The binder covers a patch of an adhesin from Hyphomicrobiales where strands, loops and short stretches of helix meet, presenting a mix of acidic, polar and hydrophobic side chains.

Target sequence: MSDIMKTAALALAVVAPVSAMAAQSSLDGVYAYYQANTAAEMDRGPRNDADCRKFLASGLYKRDESEHLKIVGDRWDDNQDVSDVTGNVELGQGRGNVTPFTINVESEAADGTGDGITPAKGTVTRNGKLAISITIEGGQGRRMLHYCKVD

Starting binder, a 92-residue minibinder: MIPELKEQVEKIIDKNGADMQKVILFHHIFKNVAGLGNKKAFEKRTSEVLKAIDEVIANPKSEETRRDAIKLKELFLRLVKEVEKEEEARRQ

Computed backbone of the complex, before any changes:
């Protein structure tokens, strides 16, 4: 019986110490823009997968109305003419659950004359298998986008 | 002025919670584009917040929520004006 407790504790330690094991789960998927019932919860984003499951099961998520982000390999696409995160992404070396990235953001120019390409950098933070938060750094500051994997 | 207006807007939104659910969403998205210098994105997200507020005014859960939404609209319009002024100054 004591060996079972030692094994369980060791297994937990193996799961916990390096997010590189979580990086075996590709970011690939379709994500819905996170919603919650207060501004504070929206700003904080989903803390874990339970927050995502609550959002996705609520009336706040509607597949035909929610904004989605699609990730396939190095390609991120938020399906917006004026986009924060559509482009080809280069992931850097992660630390814990945070992975830095660079992107050339493809977005419609502000004056409507066509698509522009703007270099940016940021981080993607995995708060679980479903819950991610993306920061974009550039221009006048940092912006934060929160998503829940829907597939 | 802008930080104070942001705080007043958020206080009303949070007081009403789910009774202003679309306002919560679109205001959060508006905050992400305010200050980025993309006029088209700013105008789109501003319009979405105003529409969501107007929907609350038209069909509020309570009279208090309706009064709060009317006050919120006034505060939000002032916030938008101040952000536009700041963004215009940066382009100059």
């Amino acid at each position: 019986m004591s060996d079972i407790m030692k094994t369980a504790a060791l297994a937990l330690a193996v799961v916990a110490p390096v997010s590189a094991m979580a990086a075996q789960s590709s970011l690939d998927g379709v994500y819905a823009y996170y919603q919650a019932n207060t501004a504070a919860e929206m700003d904080r984003g989903p803390r874990n997968d339970a927050d995502c499951r609550k959002f996705l099961a609520s009336g706040l998520y509607k597949r035909d109305e929610s904004e989605h982000l699609k990730i396939v390999g190095d390609r991120w696409d938020d399906n917006q003419d004026v986009s924060d995160v559509t482009g080809n992404v280069e992931l850097g070396q992660g630390r814990g659950n945070v992975t830095p990235f660079t992107i050339n953001v493809e977005s419609e120019a502000a004056d409507g004359t066509g698509d522009g390409i703007t270099p940016a950098k940021g981080t993607v933070t995995r708060n679980g298998k479903l819950a991610i938060s993306i920061t974009i750094e550039g221009g006048q500051g940092r912006r934060m986008l929160h998503y829940c994997k829907v597939d | 002025m802008i930080p104070e207006l942001k705080e007043q807007v958020e206080k009303i939104i949070d007081k009403n919670g789910a009774d202003m659910q679309k306002v919560i969403l679109f205001h959060h998205i508006f905050k992400n584009v305010a200050g980025l210098g993309n006029k088209k994105a700013f105008e789109k997200r501003t319009s979405e917040v105003l529409k969501a507020i107007d929907e609350v005014i038209a069909n509020p859960k309570s009279e208090e929520t309706r009064r709060d939404a009317i006050k919120l609209k006034e505060l939000f319009l002032r916030l938008v004006k101040e952000v536009e002024k700041e963004e215009e100054a940066r382009r100059q």

Every structure and outcome here is a model's prediction, and none has been checked by experiment. Each mutant is compared with the parent sequence, meaning the best design up to that point.

## D14T/K31E

Problem: Is the D14T/K31E mutant predicted to bind the target worse than the parent sequence?

Solution: No, it is about equivalent, and the parent stays. In the binder's first helix, D14 hydrogen-bonds to the backbone of target A39, and in the second, K31 forms a salt bridge with target D43. Neither replacement makes a steady contact, which suggests that both links are dispensable.

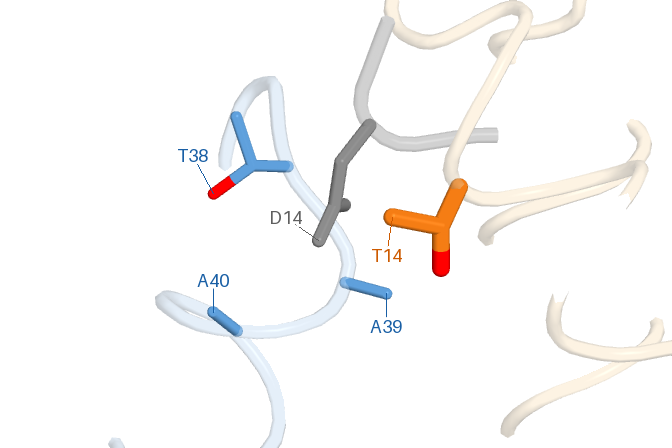
D14T near target T38, A39 and A40, with the old side chain gray, the new one orange and target residues blue. The close-ups each come from a single predicted structure, whose polar contacts are dashed; some don't hold up in repeat predictions, and the text doesn't count them.

## Q21L

Problem: Keep or toss Q21L, going by predicted binding?

Solution: Either would do, as binding looks unaffected; the parent is retained. Q21, in the binder's second helix, lies against target L60 and hydrogen-bonds to the backbone of target A36. Leucine keeps the L60 contact but cannot make that bond, apparently at little cost.

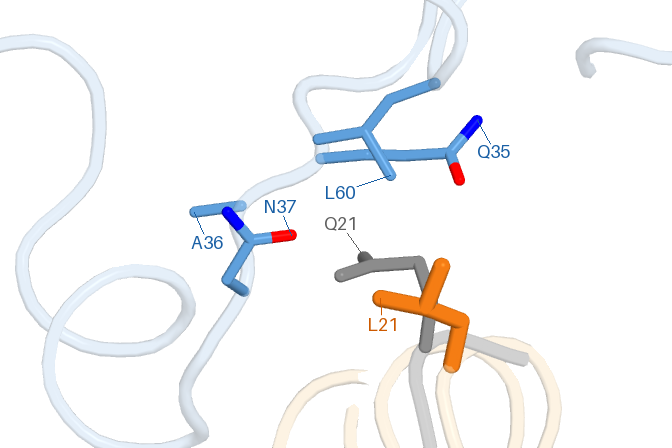
Q21L with target Q35, A36, N37 and L60.

## L25D/H28N

Problem: Does L25D/H28N leave modelled binding better or worse?

Solution: Worse, so it is dropped. In the parent's second helix, L25 rests on target Y33 and Q35, while H28 hydrogen-bonds to target Y33 and D43 and nestles against M42. The mutant cannot be placed reliably on the target. Losing both a hydrophobic side chain and a ring may explain this, but their effects are not separable here.

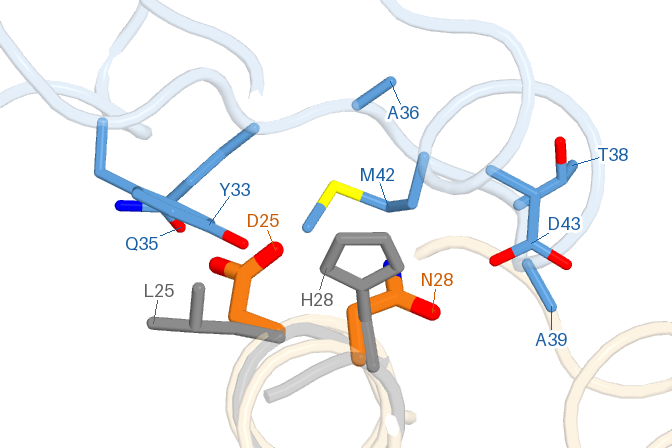
L25D/H28N laid onto the parent's pose, near target Y33, Q35, M42 and D43.

## I24W/I29L

Problem: Is I24W/I29L expected to improve binding, or is it a liability?

Solution: It is a predicted liability and is discarded. Both positions lie in the binder's second helix, where I24 touches target N37 and I29 touches target Y33. The mutant's binding arrangement is uncertain. Tryptophan may be too bulky, or leucine the wrong shape; neither change is tested alone.

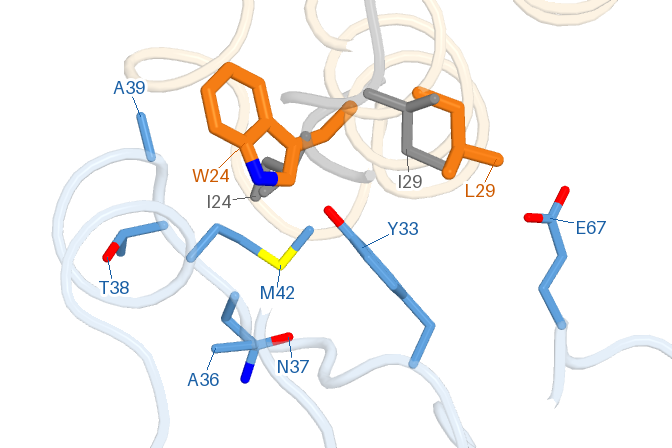
I24W/I29L near target Y33, N37, M42 and E67.

## L36M/A41K

Problem: Is the L36M/A41K mutant a weaker or stronger partner for the target in the model?

Solution: Stronger, it appears, and it becomes the parent sequence. In a binder loop, L36 touches target R143, whereas M36 reaches D84 as well. In the third helix, A41 lies against target V82, whereas K41 forms salt bridges with target D81 and D84.

A positive charge plausibly suits this acidic loop, though the two changes share the credit. The gain comes despite binder K44 and R45 losing their links to target Q80 and E67.

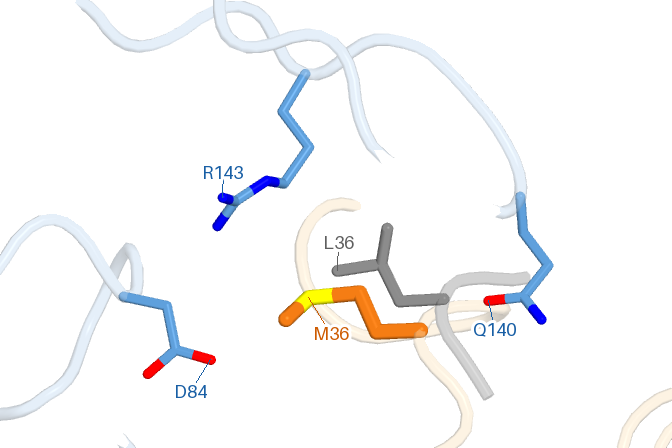
L36M beside target D84, Q140 and R143.

## K6I/I29R

Problem: Would you expect K6I/I29R to loosen the binder's hold?

Solution: No, the predicted hold is far tighter, and both changes carry forward. Binder position 6, in the first helix, makes no steady target contact either way. I29 touches target V82 in this parent, while R29 lies along target Y33 and E67 and forms salt bridges with E67 and D84. Arginine's reach into this aromatic and acidic patch is the likelier cause, but an indirect contribution from K6I cannot be excluded.

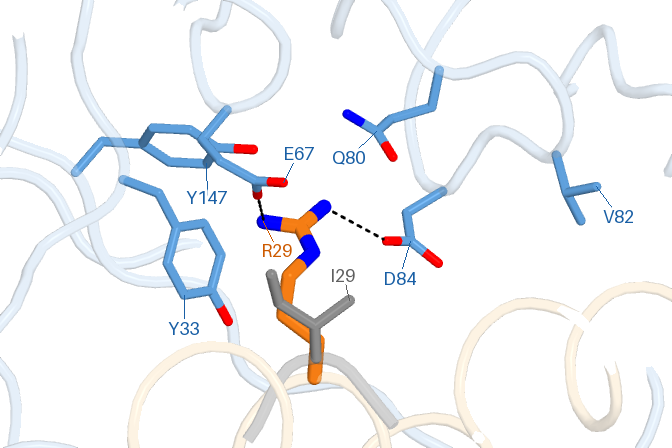
I29R among target Y33, E67, V82 and D84.

## L25V

Problem: Is the L25V mutant computed to bind worse than the parent sequence?

Solution: Yes, it is worse, and leucine stays. Binder L25 spans target Y33, Q35 and E67. Valine keeps Q35 and picks up M42 but loses the other two, and binder H28 also stops packing against Y33. Valine is probably too short to fill the same space.

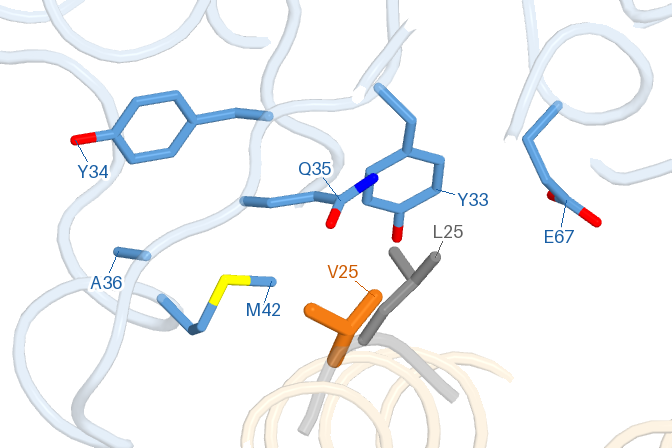
L25V with target Y33, Q35, M42 and E67.

## E10Y

Problem: On predicted binding, is E10Y one to keep or toss?

Solution: Toss; modelled binding worsens greatly. E10, in the binder's first helix, touches target A39 and sits near the like charge of target D43. Tyrosine keeps the A39 contact, removes that repulsion and hydrogen-bonds to D43. These contacts look favorable and do not explain the result.

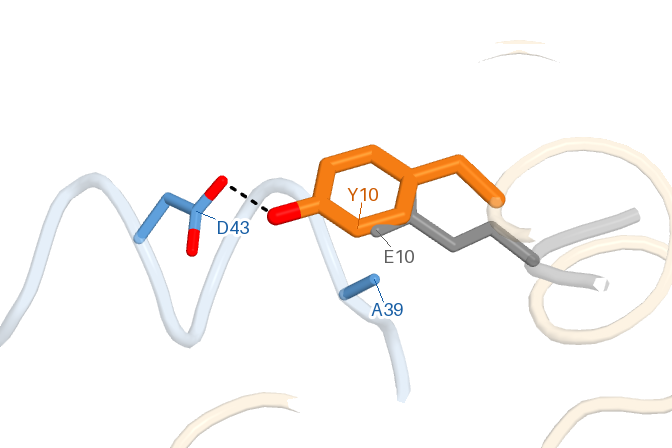
E10Y beside target A39 and D43.

## F26V/K41E

Problem: Is binding predicted to be better or worse with F26V/K41E?

Solution: Worse, so the parent stands. F26, in the binder's second helix, only grazes target E67, and valine makes no steady contact. Binder K41 pairs with target D84 and hydrogen-bonds to the backbone of S83. Glutamate loses both links and brings a like charge to D84, although it gains a salt bridge with target R143. This hints that D84 is the more useful partner, but losing the phenylalanine may also matter.

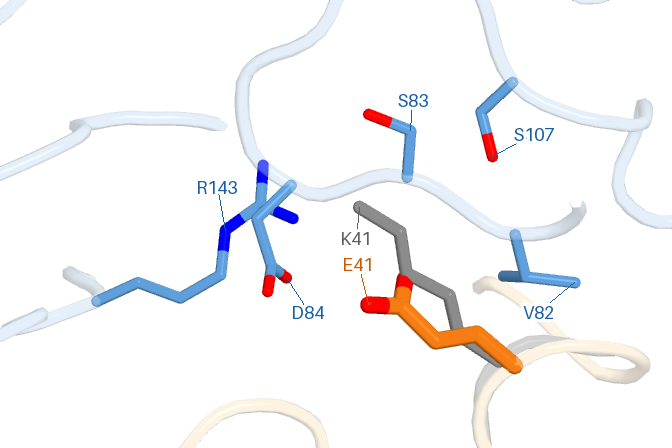
K41E near target V82, S83, D84 and R143.

## L25D

Problem: Does L25D alone improve computed binding, or is it a liability?

Solution: It is a large predicted liability and is rejected. Binder D25 hydrogen-bonds to target Q35 but gives up leucine's contacts with Y33 and E67. As with valine, a shorter side chain covers less of the patch, and a negative charge near target E67 probably adds to the cost.

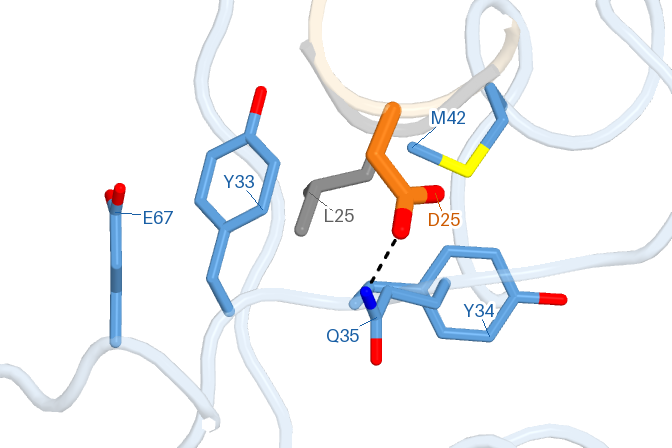
L25D with target Y33, Q35, M42 and E67.

## G17H

Problem: Does G17H make the binder a weaker or stronger predicted partner?

Solution: Apparently neither, so glycine remains. G17, in the loop between the binder's first two helices, only brushes target N37. Histidine settles against N37, while binder Q21 loses its hydrogen bond to target A36. There seems to be room here, but little to gain.

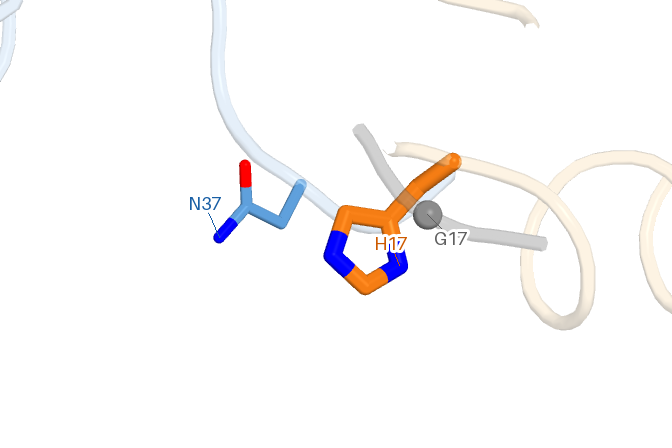
G17H beside target N37.

## K31I

Problem: Would you expect K31I to loosen the hold on the target?

Solution: No, the modelled hold is about the same, and the parent is kept. Isoleucine gives up binder K31's salt bridge with target D43 and makes no steady contact. Together with the earlier K31E mutant, this suggests the bridge adds little.

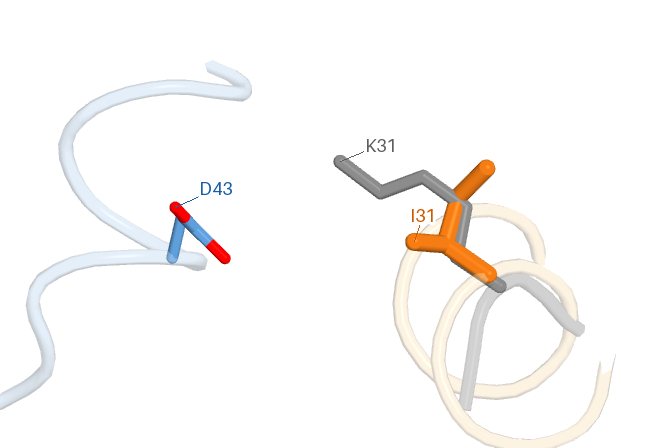
K31I near target D43.

## G17Q/H28E

Problem: Is the G17Q/H28E mutant expected to bind worse than the parent sequence?

Solution: Yes, far worse, and it is set aside. The model finds no dependable placement for it. In the parent, H28 fits against target Y33, M42 and D43, hydrogen-bonding to Y33 and the M42 backbone. Glutamate would remove the ring and put a negative charge beside D43. Since binder position 17 tolerates histidine, H28E is the likelier cause, though it is not tested alone.

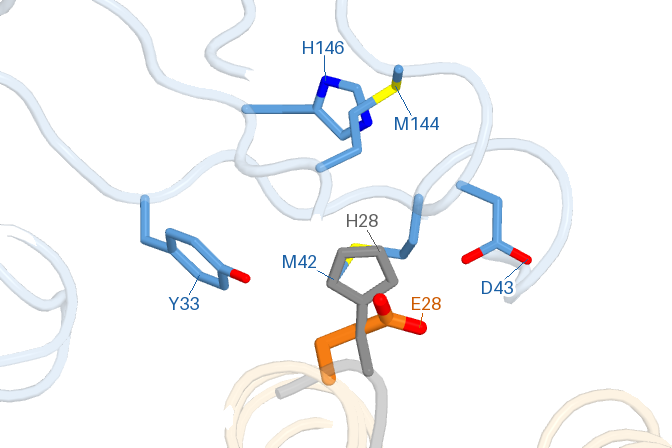
H28E near target Y33, M42, D43 and H146.

## R29H

Problem: Keep or toss R29H, as far as predicted binding goes?

Solution: Keep; modelled binding improves greatly, making this the parent sequence. Binder H29 still lies against target Y33 and E67 but gives up arginine's salt bridges to E67 and D84. Nearby, binder H28 regains a hydrogen bond to target D43, and L25 trades target Y33 for E65.

The bridges are evidently not essential. A compact polar ring may fit better, although the contacts do not fully explain so large a gain.

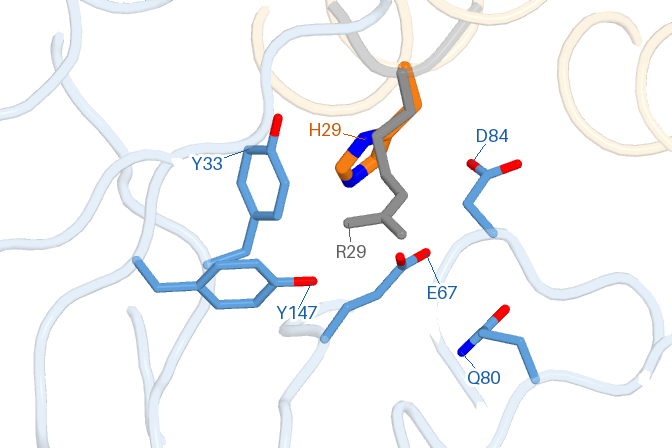
R29H among target Y33, E67, Q80 and D84.

## I24R/M36L

Problem: Does I24R/M36L leave predicted binding better or worse?

Solution: Neither; it looks about equal, and the parent stays. Binder I24 touches target N37, T38, A39 and M42. Arginine keeps all but A39 and adds a hydrogen bond to the N37 backbone. At binder position 36, leucine retains target R143 and swaps G141 for G138. Similar coverage may explain the tie, though opposing effects could cancel.

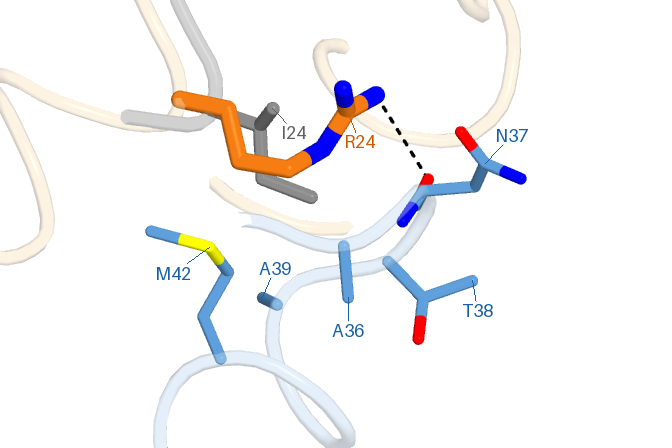
I24R with target N37, T38, A39 and M42.

## What the target wants

The best design overall is the R29H mutant, which differs from the start by K6I/I29H/L36M/A41K. It is predicted to bind far better, with a confidently modelled interface.

Final sequence: MIPELIEQVEKIIDKNGADMQKVILFHHHFKNVAGMGNKKKFEKRTSEVLKAIDEVIANPKSEETRRDAIKLKELFLRLVKEVEKEEEARRQ

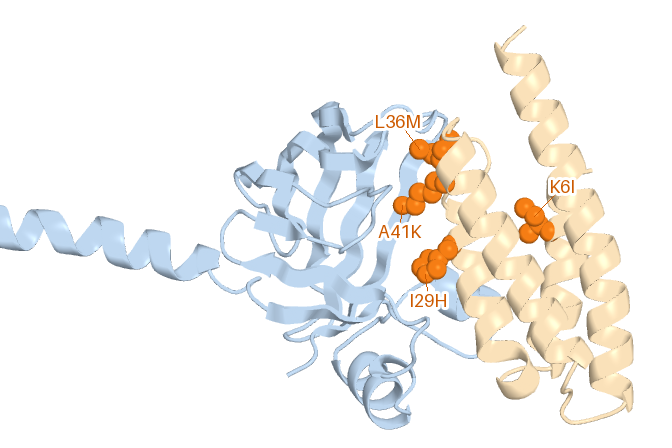
The final complex, with the target pale blue, the binder pale orange and side chains that differ from the start as orange spheres.

The predictions favor an interface centered on the binder's second helix, around target Y33. Position 25 prefers leucine to shorter or acidic side chains. Position 29 does best with histidine against target Y33 and E67. Histidine also appears to suit position 28, between target Y33, M42 and D43, although it is only replaced alongside other changes.

Beyond that helix, paired changes point to lysine at binder position 41, facing target D84, and to methionine or leucine at 36, against target R143. Binder positions 14, 17, 21 and 31 look tolerant of the replacements tried.

The models argue against aspartate or valine at binder position 25 and tyrosine at 10. Less certainly, they disfavor glutamate at 28 or 41, asparagine at 28, and the I24W/I29L pair. On this surface, the fit around target Y33 seems to count for more than simply adding salt bridges or hydrogen bonds.